Interviewer: The target is a DUF309 domain-containing protein from Halobacillus: MYPRPYVDFLTHFHGTRDYFECHEELEEHWKETEPGYRDSVWVLLIQFAVSLYHFRRGNRKGAETLINKTFDKLSVNDKQLEQLGIDSAMFTQLILEIKDDIQSFKGYQSPVIPIFDENLVQLIKSRCAEWGVIYGTPSDFSNTKLINKHMKKFRN

The starting minibinder is: SEERRRELERRFRAAARELARELGYEEFAEFLIDLFMIEIKDHIEEIGSPEEARRLFREYLEN

The predicted pose of the binder on its target:
């Protein structure tokens, strides 16, 4: 059984592509369960989402900083990632690919976290359907609220 | 003293927020500052000033 904030994180990550909401879901969970533990798997996943937020916005420096911090936490979280249904070896390769994309001035592409637990994948797809989005959909760059959500956090 | 340490921590956070805003991290500033403060928790009085904390936070963000 996976924590509800983690399922919500994965649903935002793959469905809405709302990386700010990804951060909010897991930050609250991290503070409740592992306060002060900076090498937590939750911190790893947050920094991954934040790196993508910056990459998508064209902040290459911010993207590079956060993908490097994500990478640095991989080895101490192999077991925790596997317990969360993530293929840690494939996730490492994805992070290295994104790091290379940032460094080589390649454009942002919406990634898919390598989840090996098929029950979790089906749960996320069901949650995406409930939210009116499709699992694995690329980011919608025409949605300025999504791309710049925090900068326009006050809504009517 | 404990009161001095808490005052330094408040000042360090304020300096780090200012830098986070300048560098474009303000959306995630509190999260990043929390991680930074955890990293430096045993060195608050040694660091001693918001100016040094700001310099260290920049290094934290760059590494």
């Amino acid at each position: 059984m996976y924590p509800r904030p983690y399922v919500d994180f994965l649903t935002h990550f793959h469905g809405t592509r709302d990386y700010f909401e990804c951060h909010e879901e897991l930050e609250e969970h991290w503070k409740e369960t592992e306060p002060g533990y900076r090498d937590s798997v939750w911190v790893l996943l947050i920094q991954f989402a934040v790196s993508l937020y910056h990459f998508r916005r064209g902040n290459r420096k911010g993207a590079e900083t956060l993908i490097n911090k994500t990478f640095d936490k991989l080895s101490v979280n192999d077991k925790q990632l596997e317990q969360l249904g993530i293929d840690s070896a494939m996730f490492t390769q994805l992070i290295l690919e994104i790091k290379d994309d940032i460094q080589s001035f390649k454009g942002y592409q919406s990634p898919v976290i390598p989840i090996f637990d098929e029950n979790l994948v089906q749960l996320i797809k069901s949650r995406c359907a409930e939210w009116g989005v499709i699992y694995g959909t690329p980011s919608d760059f025409s949605n300025t609220k999504l791309i710049n959500k925090h900068m326009k956090k006050f809504r009517n | 003293s404990e009161e001095r340490r808490r005052e330094l921590e408040r000042r360090f956070r304020a300096a780090a927020r200012e830098l986070a805003r300048e560098l474009g991290y303000e959306e995630f500033a509190e999260f990043l500052i929390d991680l930074f403060m955890i990293e430096i928790k045993d060195h608050i009085e040694e660091i001693g000033s918001p100016e040094e904390a700001r310099r260290l936070f920049r290094e934290y963000l760059e590494n």

Designer: Every structure and binding effect here is predicted, and none is measured.

Interviewer: Does E27S+F28A hurt or help binding?

Designer: It hurts badly, by prediction. In the starting binder's loop, Glu27 rests against target His150, while Phe28 nestles among target Phe20, His23, Val50 and Tyr53. The variant has no reliable placement. Losing the ring probably empties that pocket, though the two mutations aren't separated. The starting design stays.

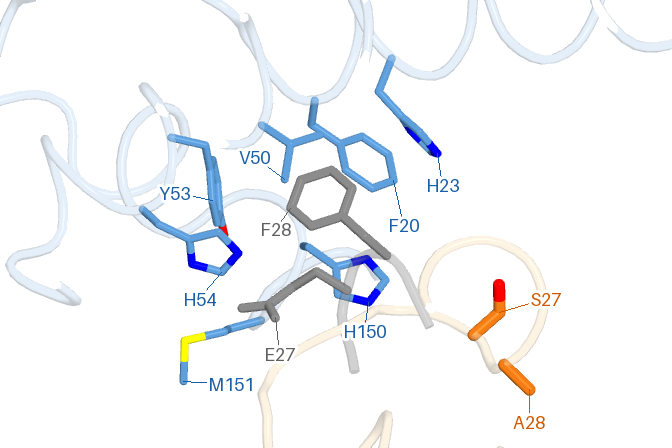
E27S+F28A near target Phe20, His23, Val50, Tyr53 and His150, with old side chains gray, new ones orange and target residues blue. Here and below, any dashes link polar atoms that lie close in one sampled model; only those that persist from model to model count as bonds in the text.

Interviewer: Is the E26D variant a poorer binder than the start?

Designer: No, it is predicted to be better. Loop residue Glu26 only grazes target His150, whereas the shorter Asp26 forms a salt bridge with target Arg57. The backbones of binder Leu23 and Gly24 gain hydrogen bonds to target Asn59, which may steady the loop, although binder Phe31 loses target Gln47. E26D carries forward.

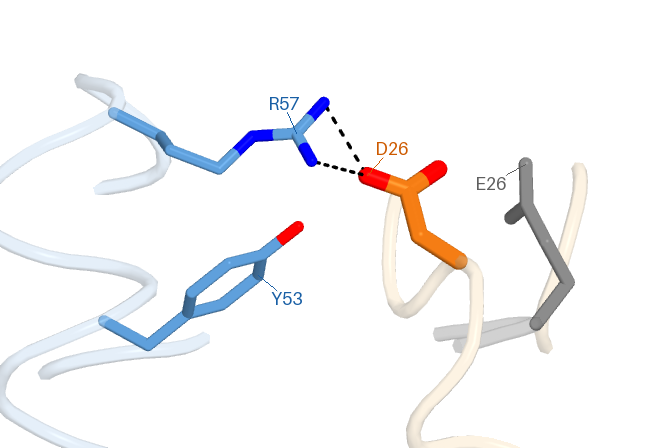
E26D with target Tyr53 and Arg57.

Interviewer: Does E27P raise binding?

Designer: It doesn't; predicted binding is about flat. Binder Glu27 now lies against target Phe20, and proline adds target Tyr53 and His150. But the binder's Asp26 salt bridge and Leu23 hydrogen bond disappear, perhaps cancelling the gain. The E26D design remains the best so far.

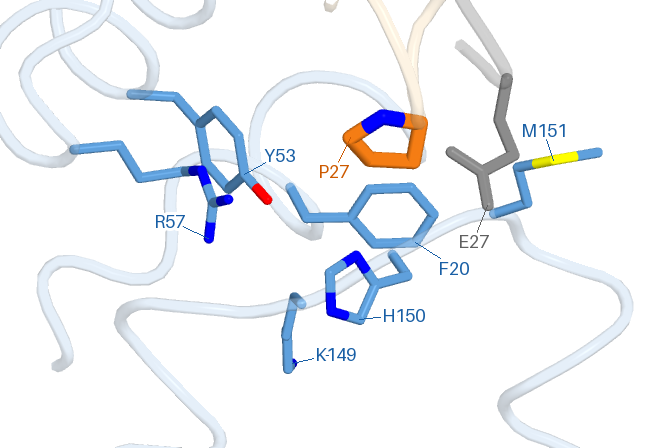
E27P with target Phe20, Tyr53, Arg57 and His150.

Interviewer: Which way does affinity move with Y25H?

Designer: Sharply downward, in the prediction. The binder's loop residue Tyr25 leans on target His54 and Gly62, and with histidine no convincing complex emerges. The smaller, more polar ring may not replace that packing in this version of the loop. Tyr25 stays.

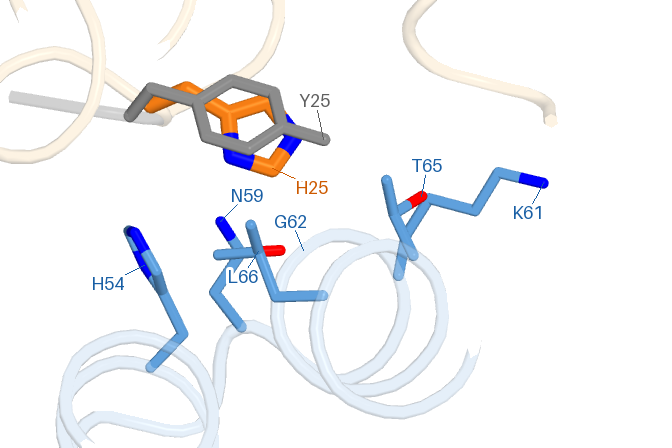
Y25H with target His54, Asn59 and Gly62.

Interviewer: Does D26A+R54K help or hurt?

Designer: Neither, as modelled. Binder Ala26 trades the salt bridge to target Arg57 for nonpolar contact with target Phe154, suggesting that the bridge is replaceable. Binder position 54, in helix 3, makes no lasting target contact as arginine or lysine. Neither mutation is kept.

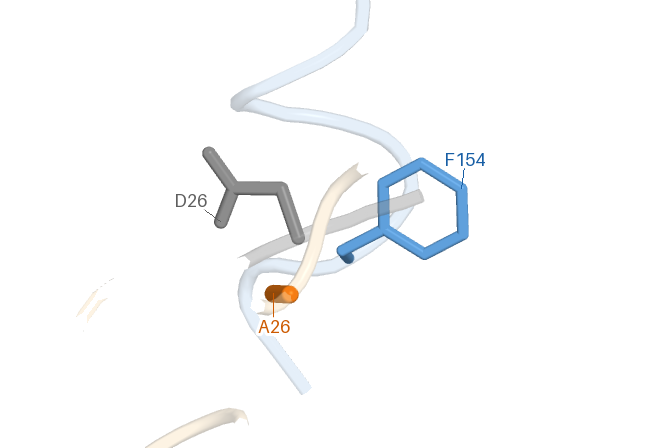
D26A with target Phe154.

Interviewer: Is the L35Q variant a poorer binder than the best design so far?

Designer: Yes, it is predicted to be far poorer. Leu35, in the binder's helix 2, fits against target Trp30, Arg38 and Val43. Glutamine leaves the binding arrangement uncertain, plausibly because its polar amide suits this largely greasy patch poorly. Leucine stays.

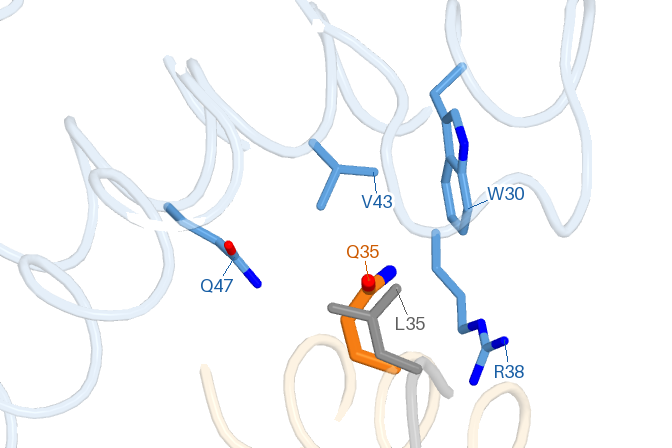
L35Q with target Trp30, Arg38, Val43 and Gln47.

Interviewer: Does I38T raise binding?

Designer: It doesn't; it greatly lowers predicted binding. Binder Ile38, a turn further along helix 2, covers target Trp30, Gly36 and Arg38. Threonine is smaller and carries a hydroxyl, so it probably offers the tryptophan too little nonpolar surface. The design has no dependable fit and is dropped.

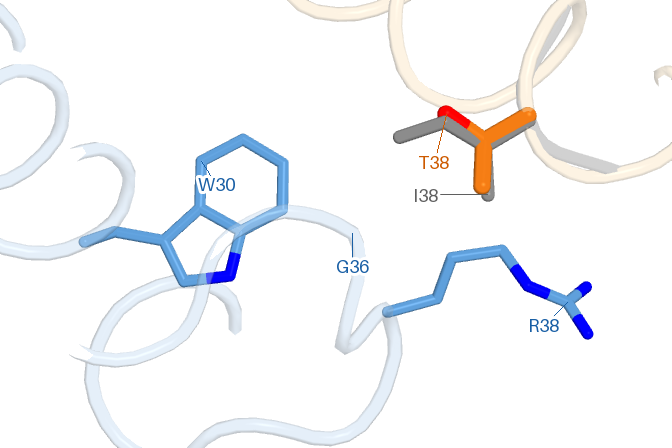
I38T with target Trp30, Gly36 and Arg38.

Interviewer: Where does affinity go with L23F?

Designer: Downward, as computed. Binder Leu23, in helix 1, bonds to target Asn59 through its backbone. Phenylalanine keeps that bond and adds contact with target Lys61, so the contacts don't explain the decline. Leu23 is retained.

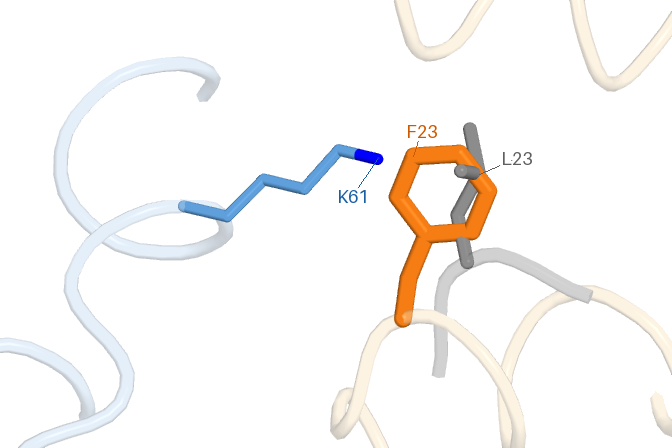
L23F with target Lys61.

Interviewer: Does Y25H+E27P+I38L hurt or help?

Designer: It helps greatly, by prediction. Binder His25 gives up tyrosine's contact with target Gly62 but stays against target His54 and now hydrogen-bonds to it. Binder Pro27 reaches beyond target Phe20 to Tyr53, His150 and Met151, while binder Leu38 keeps isoleucine's partners. Elsewhere, binder Glu62 meets target Lys61, and the binder's Asp26 salt bridge and Gly24 hydrogen bond are lost.

Alone, Y25H is predicted to be very harmful and E27P about neutral, so context matters. Proline may shape the loop to position the histidine, but I38L has no separate test, and the credit belongs to the combination. All three carry forward.

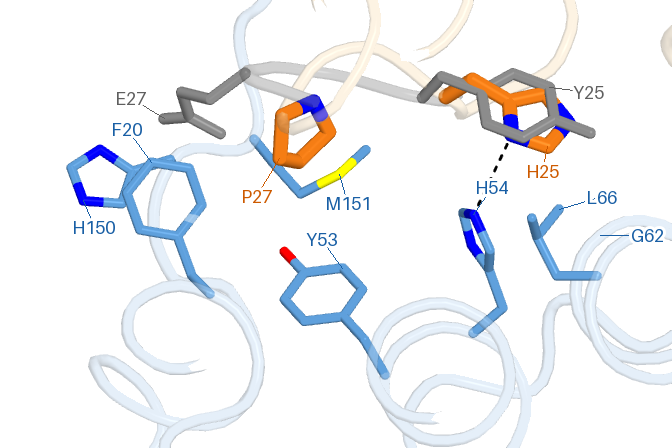
Y25H+E27P with target Phe20, Tyr53, His54, His150 and Met151.

Interviewer: Is D26Y+N63K a poorer binder than that design?

Designer: Yes, poorer in the prediction. Binder Asp26 now sits against target Lys152, and tyrosine lies against target His150 and Phe154 instead. Binder Leu23 loses its hydrogen bond and Pro27 loses target Met151, so the bulky ring may disturb the loop. At the binder's tail, Asn63 brushes target Asn68 and Lys69, and lysine brushes only the former. Both mutations are dropped.

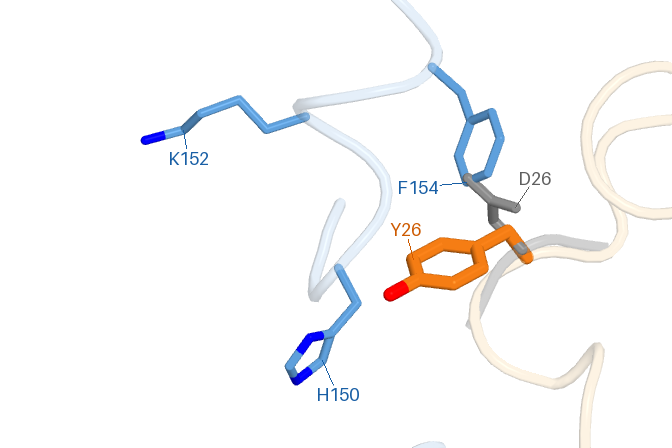
D26Y with target His150, Lys152 and Phe154.

Interviewer: Does P27I+L38Y raise binding?

Designer: No, expected binding falls steeply, and the binder can't be placed with confidence. Isoleucine removes proline's backbone constraint beside target Phe20 and Tyr53, while tyrosine may crowd the site at target Trp30. Either could be responsible, and the binder keeps Pro27 and Leu38.

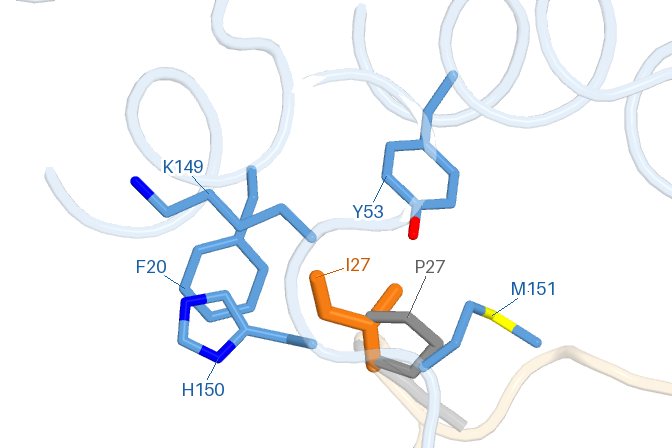
P27I with target Phe20, Tyr53, His150 and Met151.

Interviewer: In which direction does L61Q move affinity?

Designer: Far downward, as modelled. This binder position in helix 3 keeps its backbone hydrogen bond to target Thr65, and binder Glu39 even gains a salt bridge to target Arg38. The contacts don't account for the loss; leucine might support the binder's own fold. It stays.

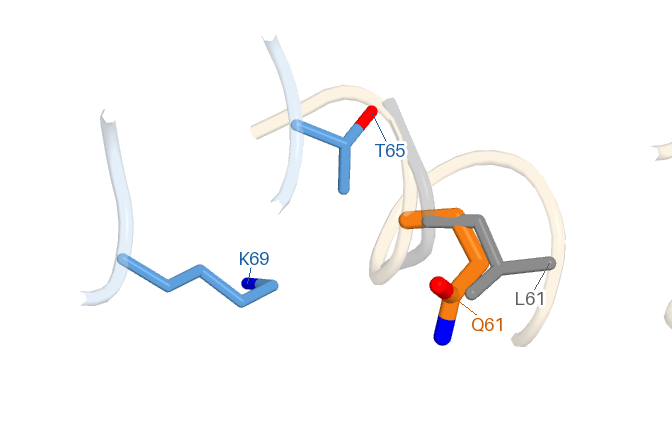
L61Q with target Thr65 and Lys69.

Interviewer: Does F12Y+D26E help or hurt?

Designer: It helps predicted binding, though the contacts don't show why. Binder position 12, in helix 1, has no persistent target contact with either ring, and position 26 lies against target Lys152 with either acid. The pair becomes the best design so far, restoring the original Glu26.

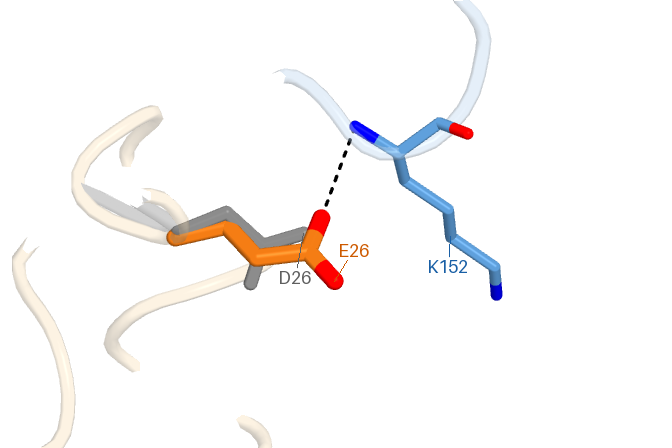
D26E with target Lys152.

Interviewer: Is E26W+F28I a poorer binder than that one?

Designer: Yes, far poorer by prediction. Binder Trp26 leaves target Lys152 and only skims Met151. Binder Ile28 keeps most of phenylalanine's partners but misses target His54, and binder His25 also loses its hold on that histidine. New contacts elsewhere apparently don't compensate. The mutations' effects can't be separated, and neither is kept.

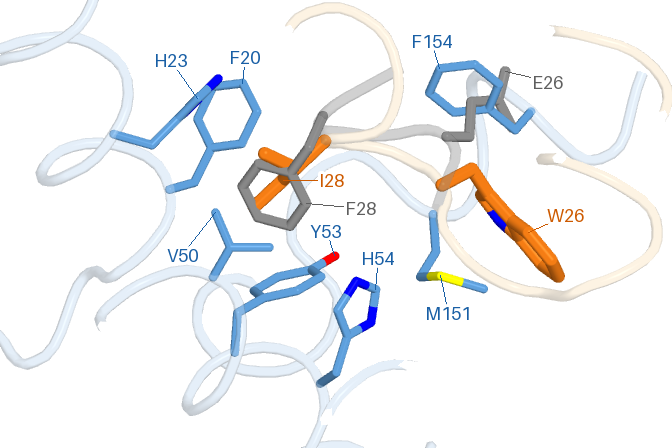
E26W+F28I with target Phe20, His23, Val50, Tyr53, His54 and Met151.

Interviewer: Does P27W+F28V+E39A raise binding?

Designer: It doesn't; computed binding drops a long way, with no trustworthy arrangement of the complex. In the binder's loop, tryptophan adds bulk where proline fits, and valine probably underfills the Phe28 pocket. In helix 2, alanine removes the side chain lying against target Arg38. Any of these could contribute, and all are discarded.

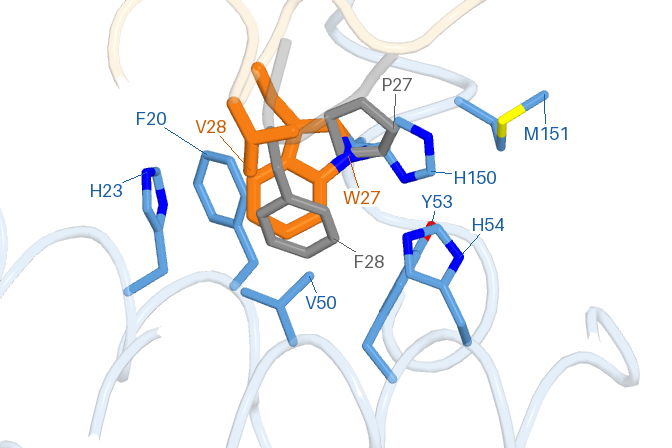
P27W+F28V with target Phe20, His23, Val50, Tyr53 and His150.

Interviewer: Which way does affinity go with G24P+L32V?

Designer: Steeply downward, in the prediction. Binder Gly24 lightly touches target His54, Asn59 and Met151, and binder Leu32, in helix 2, just reaches target Leu66. Neither replacement holds a contact. Binder Leu23 and His25 both lose their hydrogen bonds, suggesting that proline distorts the turn between them, though valine may also matter. The pair is dropped.

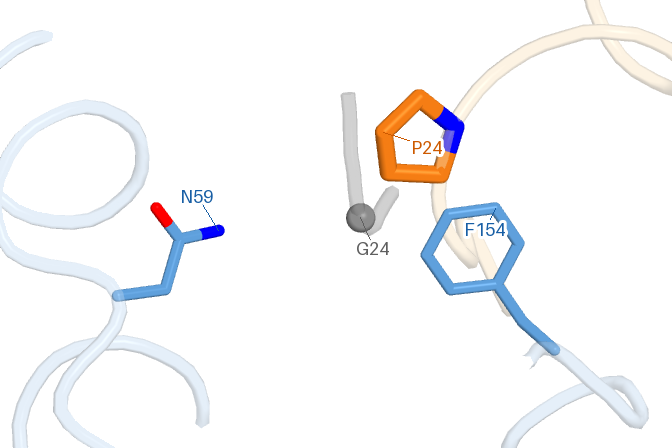
G24P with target Asn59 and Phe154.

Interviewer: Does L32R+E39D+E62R hurt or help?

Designer: It is predicted to hurt severely, leaving no clear binding position. Binder Arg32 brings charge near nonpolar target Leu66, binder Asp39 shortens the reach toward target Arg38, and binder Arg62 puts a positive charge by target Lys61. Each is a plausible cause, and none carries forward.

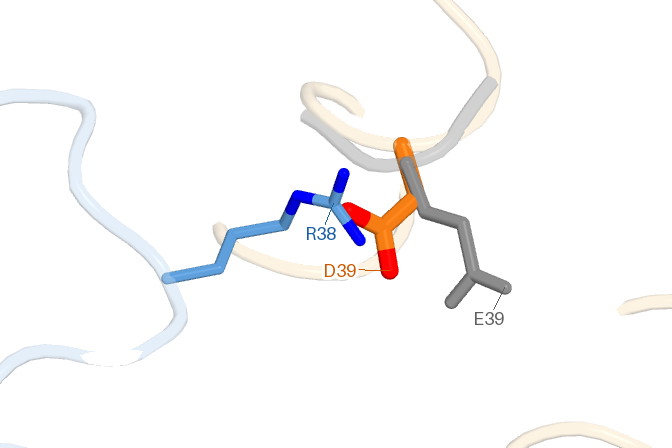
E39D with target Arg38.

Interviewer: Is P27K+Y60E a poorer binder than the best design so far?

Designer: Yes, much poorer, as computed. Binder Lys27 gains a hydrogen bond to the backbone of target His150 but loses target Met151. In helix 3, binder Glu60 keeps the backbone bond to target Lys69 and swaps ring packing for a salt bridge. Meanwhile binder Leu23 and His25 lose their bonds to target Asn59 and His54, which may outweigh the new polar contacts. Neither mutation is kept.

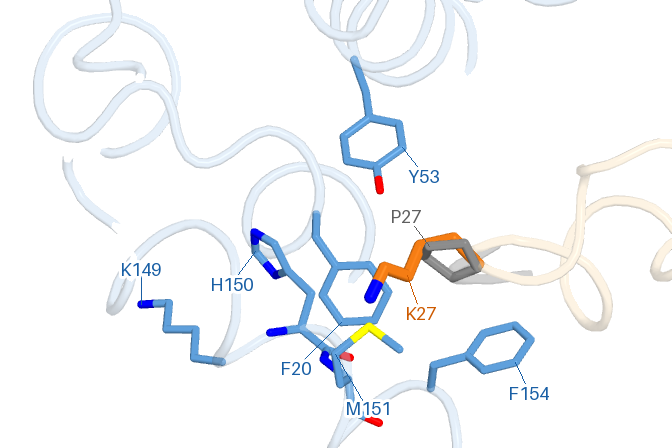
P27K with target Phe20, Tyr53, His150 and Met151.

Interviewer: Which design is best overall?

Designer: The one carrying F12Y+Y25H+E27P+I38L, which has a confidently modelled interface and is predicted to bind far better than the start: SEERRRELERRYRAAARELARELGHEPFAEFLIDLFMLEIKDHIEEIGSPEEARRLFREYLEN

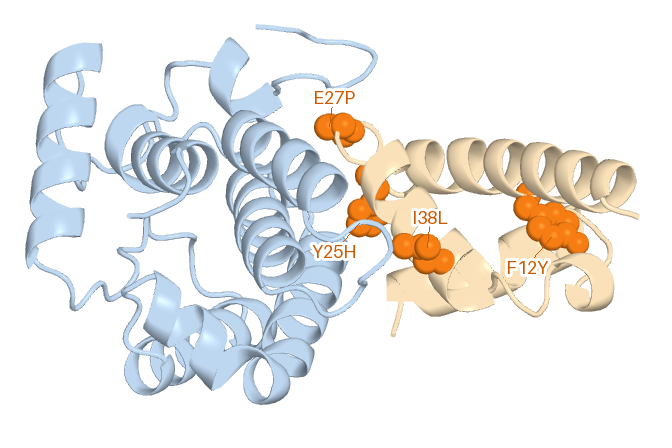
The final complex, with the target pale blue, the binder pale orange and side chains that differ from the start as orange spheres.

Interviewer: What does this target want from a binder?

Designer: The predictions favor a closely fitted loop beside a nonpolar helix face. In the binder's loop, aromatic Phe28 fills the pocket of target Phe20, His23, Val50, Tyr53 and His54. Binder Pro27 packs alongside it and His25 bonds to target His54, a pairing favored in combination with binder Leu38. An acid suits binder position 26, although no particular salt bridge appears essential.

On helix 2, the binder's aromatic Phe31 and aliphatic Leu35 and Leu38 gather around target Trp30, flanked by binder Asp34 and Glu39 at target Lys31 and Arg38. On helix 3, binder Tyr60, Leu61 and Glu62 meet target Lys69, Thr65 and Lys61, respectively.

The predictions disfavor polar replacements at binder positions 35, 38 and 61, phenylalanine at 23, and histidine at 25 on its own. Shrinking Phe28, replacing Gly24 with proline and putting large rings at 26 or 27 also look unfavorable, though that evidence comes only from combined mutations. An extra contact is no sure gain, especially when the loop loses its hold on target His54.